# Substitutions in a minibinder against a molybdenum cofactor sulfurase middle domain-containing protein

The target was the molybdenum cofactor sulfurase middle domain-containing protein from Alcaligenaceae.

Target sequence: MTQTAYPIDGCGALEDEDADKYQAQWLLVTPEFEPIDLDEHPALDQVSLKLHLGYLVITAPGMLRLDIVPDVLEDDESVWRTAHRDGIPFSVVDEGDLAAAWFSNYLGTPVRLAKRMPEGSKPAE

Starting binder sequence: GPKKLTRKEAEDRRLASSYYEGKEKLEKLADKNPKARKLYERYKKKKDMSALEFLKEILKILQ

Co-folded model of the target and the binder:
């Protein structure tokens, strides 16, 4: 049965048999790791998502295709960051410079793609 | 089920996937866009850029 989810805040729907497990998994943040104001960026409505061959495939008008791996063993603490929403902290993974460059070029302002983590998550000890 | 990738493996695999599309689009643009031609020639002859740097330059040109 096809599921509908919104994996990246402000972006288009993912329709897939496994979509629900990615609901609200990513957000866009400033370089200071605060959520961007989605009302200022209506172009995000045209960001399209699909799952293909183990990737979350991200497309938008005028852009190179961006592939990210949605299912990752988050074993690298060097990319863990603390984000803040209305002053309240939460843990994220920085998805890296390629995704950041992609969304920054698409929106015309510096942003980064962040992946939410369960509070207290760690690499295997 | 398939084994999850480490963060490093995921980054390497993602870069490889995007790299082939980016290269193909750059080759198609090289005849029409001077910046694309310059990047294509630099990449083809010298390859003094990482895959990540190459893709970032392509993104600038496609805008």

Every structure and every verdict on binding below came from computation rather than experiment.

## Step 1: R14N

R14, in the binder's first helix, lay against target D67 and I68 and hydrogen-bonded to the E95 backbone. Asparagine was predicted to improve binding, and this design became the incumbent, the one to beat. N14 kept the I68 contact and bonded to the target's V69 backbone, while binder R7 gained target V79. A shorter polar side chain probably suited this stretch of backbone.

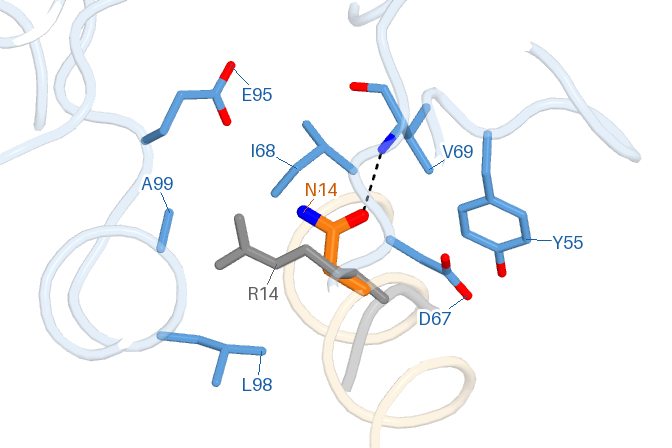
R14N, with the old side chain gray, the new one orange, and target residues including I68, V69 and E95 blue. Dashes in these pictures mark polar contacts in a single prediction; only those that persist from model to model count as bonds in the text.

## Step 2: R13E and N14Y

The backbone of binder R13 hydrogen-bonded to target Y55, while neighboring N14 engaged target I68 and V69. The variant was predicted to bind far more weakly and was dropped. E13 bonded to Y55 and Y14 to target E95, but the V69 backbone bond vanished, as did binder S17's packing against Y55. Either substitution could have been responsible.

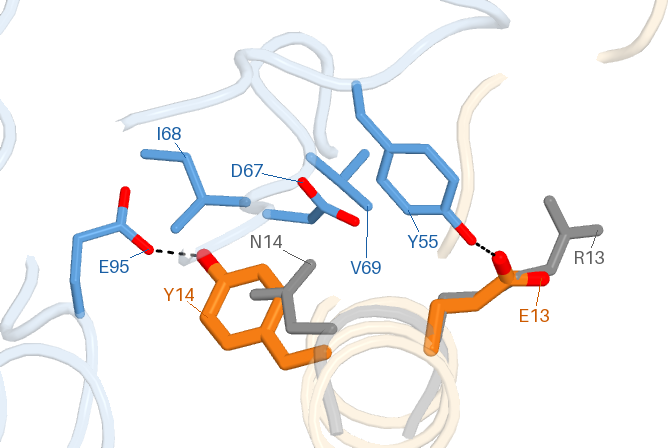
R13E and N14Y among target Y55, I68, V69 and E95.

## Step 3: L5V

L5, in the binder's N-terminal loop, touched target V69 and paired backbone to backbone with L73. Valine was predicted to be tolerated, without gain, so leucine stayed. V5 lost V69 but kept the pairing and extended it to target D71, while binder R13 picked up target Y55 and V69. These changes may have offset each other.

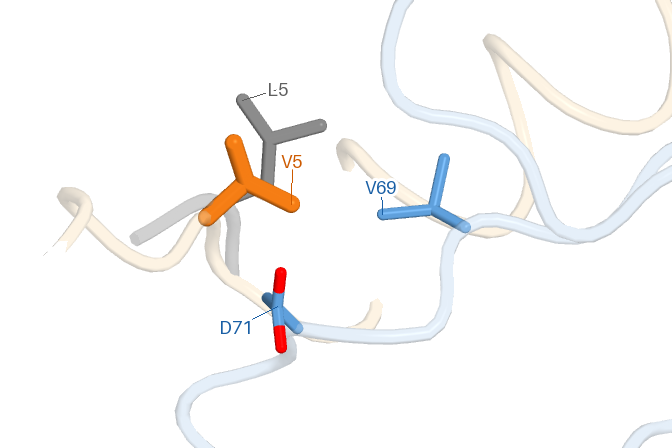
L5V beside target V69 and D71.

## Step 4: N14Y and S18T

N14 and S18, a turn apart on the binder's first helix, hydrogen-bonded to the target backbone at V69 and D67, respectively. The pair of substitutions was expected to hurt badly and was discarded. The binder could not be placed reliably, leaving no contacts to explain why.

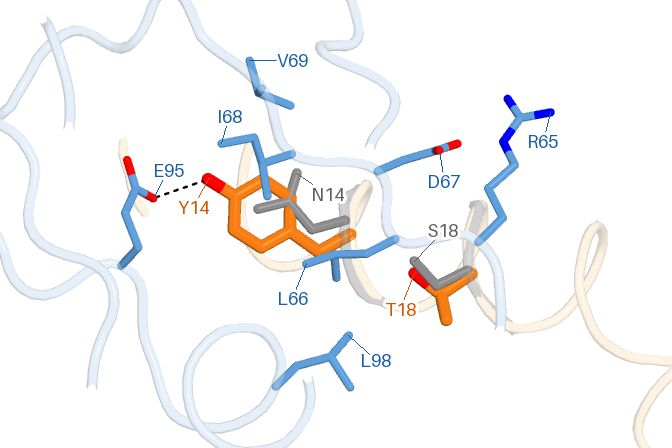
N14Y and S18T near target D67, I68, V69 and L98.

## Step 5: S17I

Binder S17, also in the first helix, rested against target Y55 and D67 and hydrogen-bonded to the latter. The isoleucine variant was predicted to bind more tightly and became the incumbent. I17 retained both neighbors without the bond, and binder Q63 lost its bond to the target's N105 backbone. Covering the tyrosine ring with a larger hydrophobic group plausibly outweighed those losses.

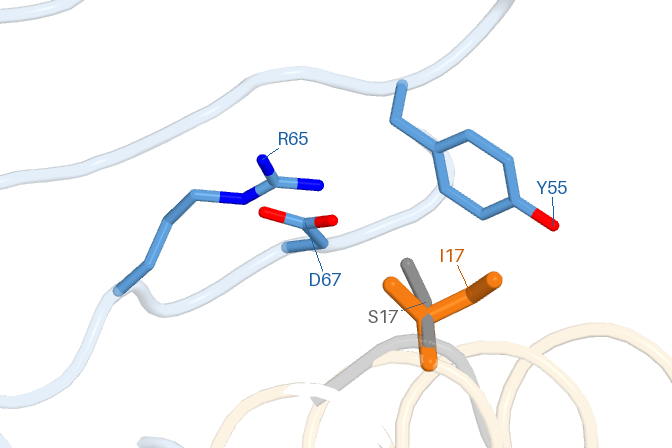
S17I with target Y55, R65 and D67.

## Step 6: T6S and S18A

The binder's loop residue T6 contacted target D75, whereas S18 now only grazed target R65, L66, D67 and L98. Together the substitutions were predicted to be advantageous, and both were carried forward. S6 made little contact, but A18 settled against L98, which binder L55 released. Binder R13 and L59 gained target Y55 and N105, respectively. Alanine's helix preference and nonpolar methyl may have helped, though neither substitution was tested alone.

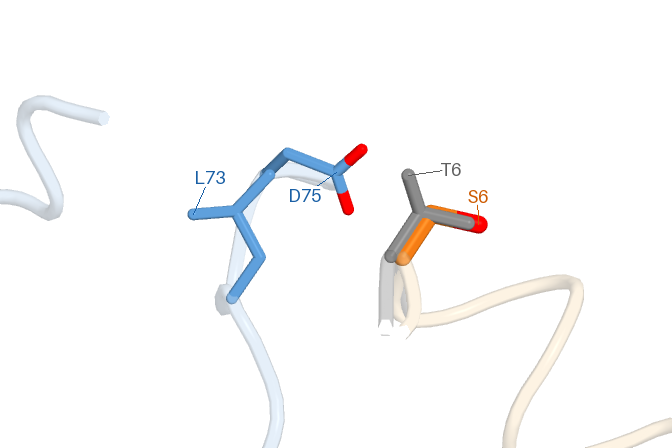
T6S next to target L73 and D75.

## Step 7: Y20E and L59I

Y20, in the binder's first helix, had no lasting target contact; L59, in the third, touched target L64, A101, W102 and N105. Predicted binding was essentially unchanged, and the incumbent stood. E20 stayed clear of the target, and I59 kept only W102 and N105. Other binder contacts with target L64 and L98 were reshuffled, perhaps evening out.

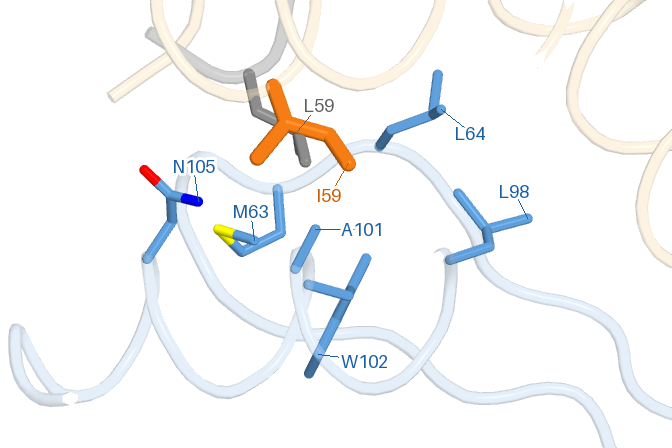
L59I facing target L64, A101, W102 and N105.

## Step 8: L5Y and L59S

Binder L5 met target V69 and L73, while L59 occupied the target patch around L64 and W102. This combination was predicted to impair binding and was not kept. Y5 reproduced leucine's contacts, but S59 merely brushed target L64 and N105, and binder K56 and Q63 lost packing nearby. Removing hydrophobic bulk at 59 seemed the likelier cause, although it was not isolated.

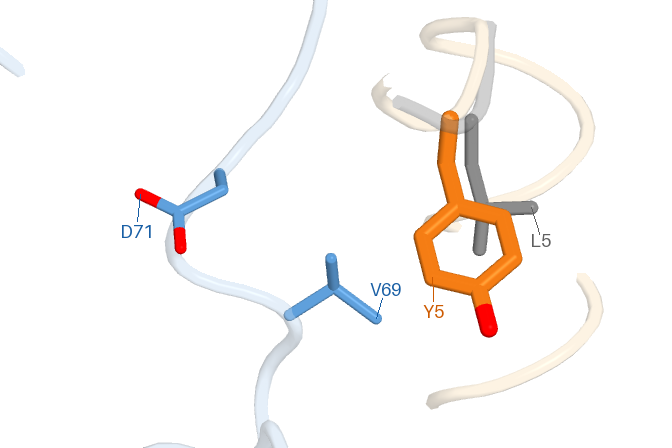
L5Y alongside target V69 and D71.

## Step 9: L55V and L59I

In the binder's third helix, L55 skimmed target L64 and L98, and L59 still contacted L64, A101, W102 and N105. These substitutions were expected to help, and both entered the incumbent. V55 remained peripheral, while I59 held L64, W102 and N105. Contacts were lost rather than gained, including binder I58's with target L64, so they did not explain the result.

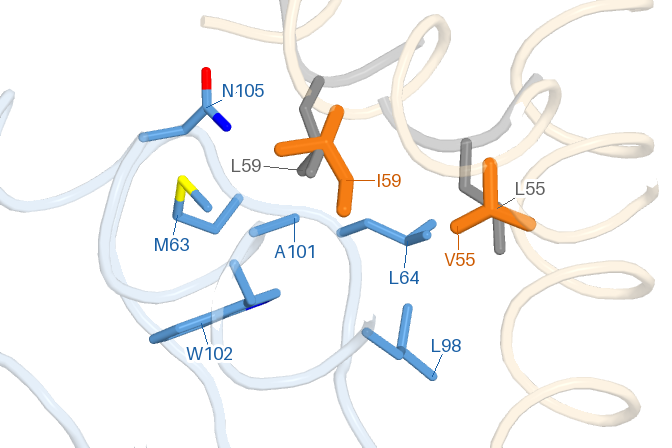
L55V and L59I opposite target L64, L98, W102 and N105.

## Step 10: R13P and N14R

Binder R13 was now only lightly in contact with target Y55, while N14 held target I68 and the V69 backbone. The prediction was for much weaker binding, so the incumbent remained. No dependable bound arrangement emerged. Proline lacks a backbone NH and may have disrupted the helix, while arginine reversed step 1; their effects could not be separated.

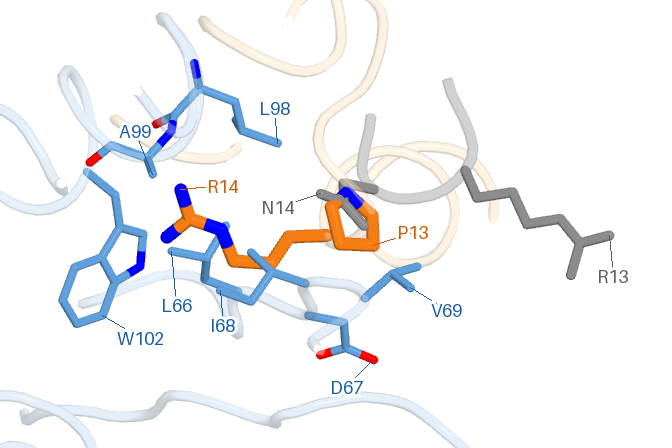
R13P and N14R laid onto the earlier design's pose, near target D67, I68 and V69.

## Step 11: A10V

A10, early in the binder's first helix, nestled against target V69 and V72. Valine was predicted to be damaging and was rejected. V10 touched only V72, and the binder's loop shifted: K4 and L5 lost packing, while P2 and K3 engaged target L73. The space was probably too tight for a branched side chain.

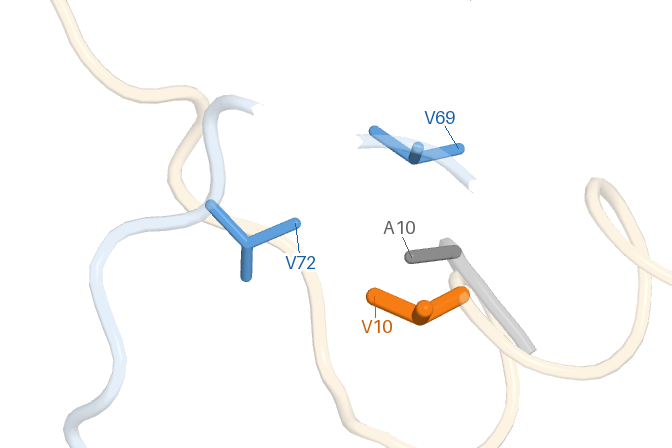
A10V against target V69 and V72.

## Step 12: L5M

Binder L5 still contacted target V69 and bonded to the L73 backbone. Methionine was expected neither to help nor to hurt, and was not adopted. M5 preserved both interactions, consistent with a backbone pairing that depended little on the side chain.

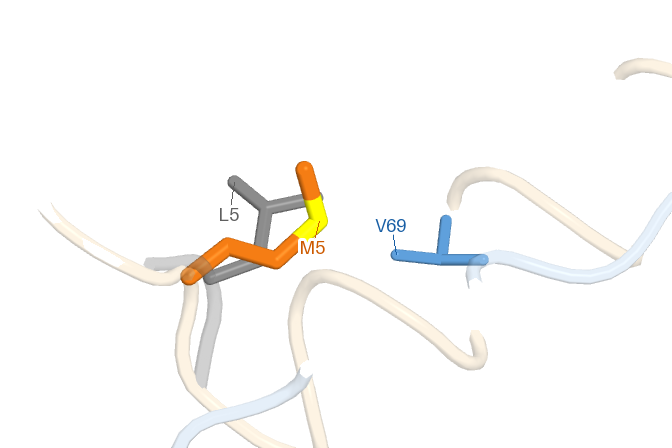
L5M beside target V69.

## Step 13: L5Y and S6N

In the binder's loop, L5 engaged target V69 and L73, and S6 sat loosely by V72, L73 and D75. The pair was predicted to be tolerated but did not displace the incumbent. Y5 kept leucine's contacts, and N6 added a hydrogen bond to D75, perhaps too exposed to water to matter. Tolerance of tyrosine here strengthened the suspicion against L59S in step 8.

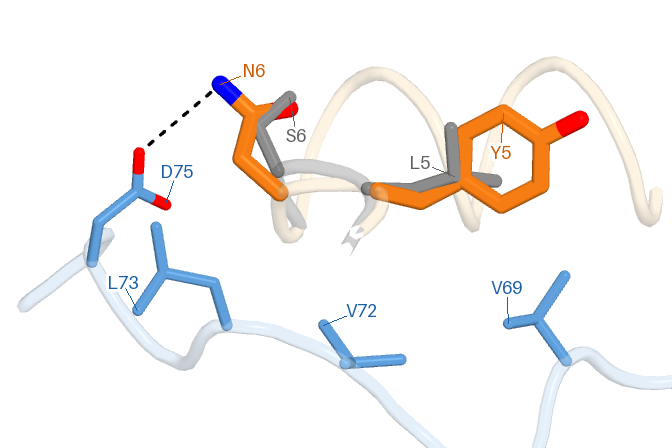
L5Y and S6N with target V69, V72, L73 and D75.

## Step 14: N14Y

Binder N14 lay against target I68 and bonded to the V69 backbone. On its own, tyrosine was predicted to impair binding, so asparagine stayed. Y14 reached target I68 and L98 but lacked the backbone bond, and binder A18 lost L98 as V55 gained it. The ring apparently could not repay the missing bond, which may also have contributed in steps 2 and 4.

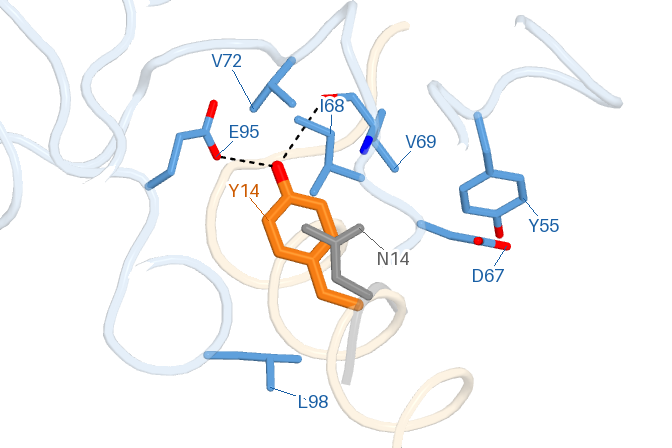
N14Y amid target I68, V69, E95 and L98.

## Step 15: R13L and G22M

In the binder's first helix, R13 and G22 made only glancing contact with target Y55 and L64, respectively. Replacing both was predicted to be severely damaging, and neither substitution was retained. L13 and M22 leaned on those same partners, but binder I59 lost L64, and binder E21 left target R65 and sat near the like-charged D67. Methionine may have crowded the interface, although leucine's share was unknown.

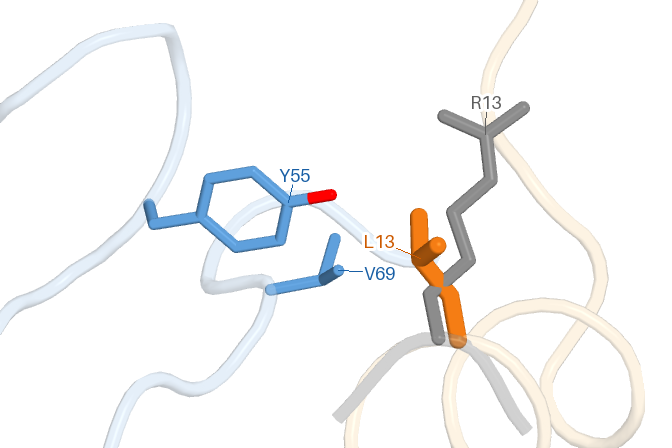
R13L near target Y55 and V69.

## Step 16: A18L

The methyl of binder A18 touched target L98. With leucine there, the design was predicted to bind much more weakly and was set aside. L18 met target L64 instead, and again binder I59 lost L64 and E21 lost its packing against target R65. New contacts, including a salt bridge from binder K56 to target D97, did not compensate. The extra bulk probably pushed the helices out of position.

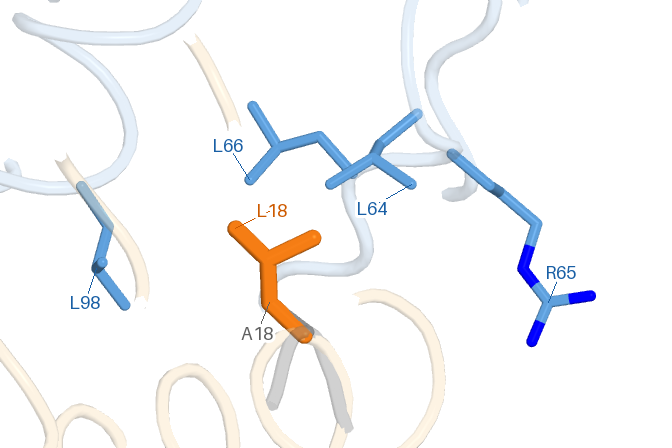
A18L among target L64, R65, L66 and L98.

## Step 17: K4R

K4, in the binder's loop, ran along target D71, V72 and L73. Arginine left predicted binding about the same, so lysine was kept. R4 touched the same residues, suggesting that either long, positive side chain served.

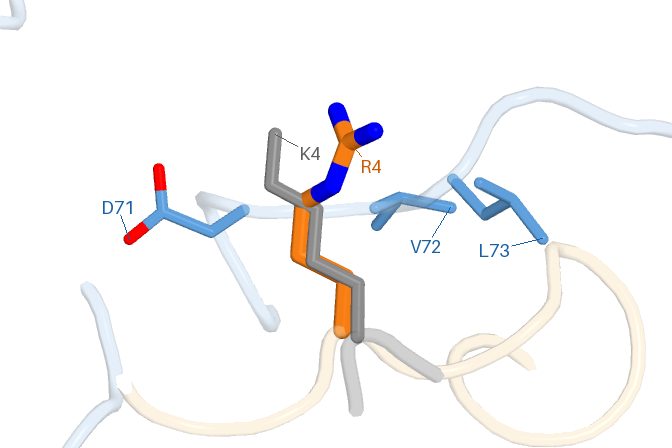
K4R along target D71, V72 and L73.

## Step 18: N14E

Binder N14 again started against target I68, bonded to the V69 backbone. Glutamate was predicted to be tolerated, with no advantage over the incumbent, which stayed. E14 maintained both interactions and added packing against V69, though it approached the negative target E95. Preserving the backbone bond likely distinguished it from arginine and tyrosine.

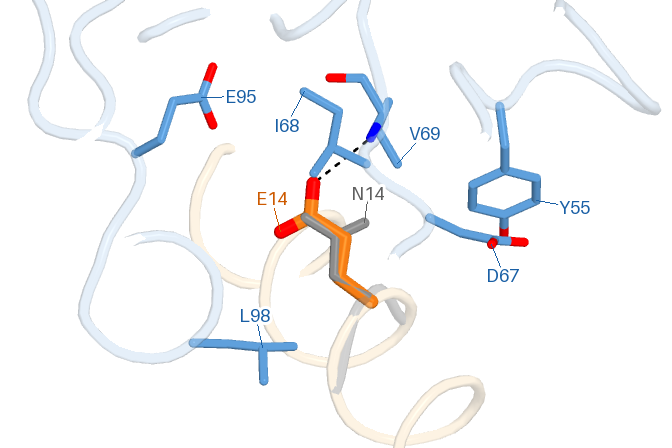
N14E with target I68, V69 and E95.

## What the predictions favored

The best design was the incumbent from step 9, carrying T6S, R14N, S17I, S18A, L55V and L59I. It was predicted to bind far more tightly than the starting binder.

Final binder sequence: GPKKLSRKEAEDRNLAIAYYEGKEKLEKLADKNPKARKLYERYKKKKDMSALEFVKEIIKILQ

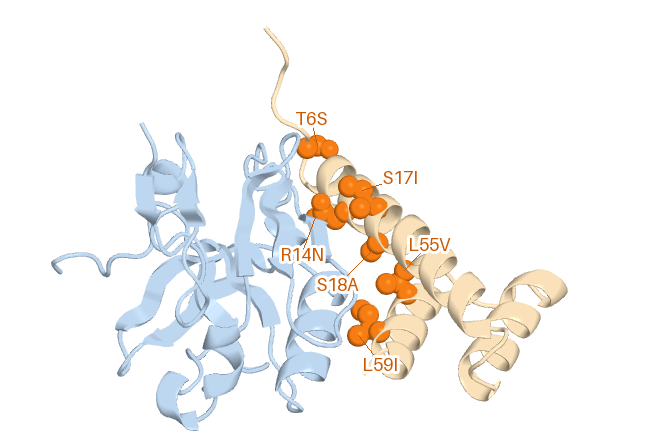
The final complex, with the target pale blue, the binder pale orange and side chains that differ from the start as orange spheres.

On the binder's first helix, the predictions favored alanine at 10 and 18, hydrophobic isoleucine at 17 against target Y55, and a side chain at 14 able to hydrogen-bond to the target's V69 backbone, either asparagine or glutamate. Binder R7 formed salt bridges with target E74 and E95, and binder E21 with target R65, although neither position was varied.

On the third helix, they favored leucine or isoleucine at 59, facing target L64 and W102. The N-terminal loop was more permissive, accepting lysine or arginine at 4 and several hydrophobic side chains at 5, all of which kept the backbone pairing with target L73.

The predictions argued against added bulk at binder positions 10 and 18, and against arginine or tyrosine at 14. Serine at 59, proline at 13 and methionine at 22 were also suspect, but appeared only in paired substitutions.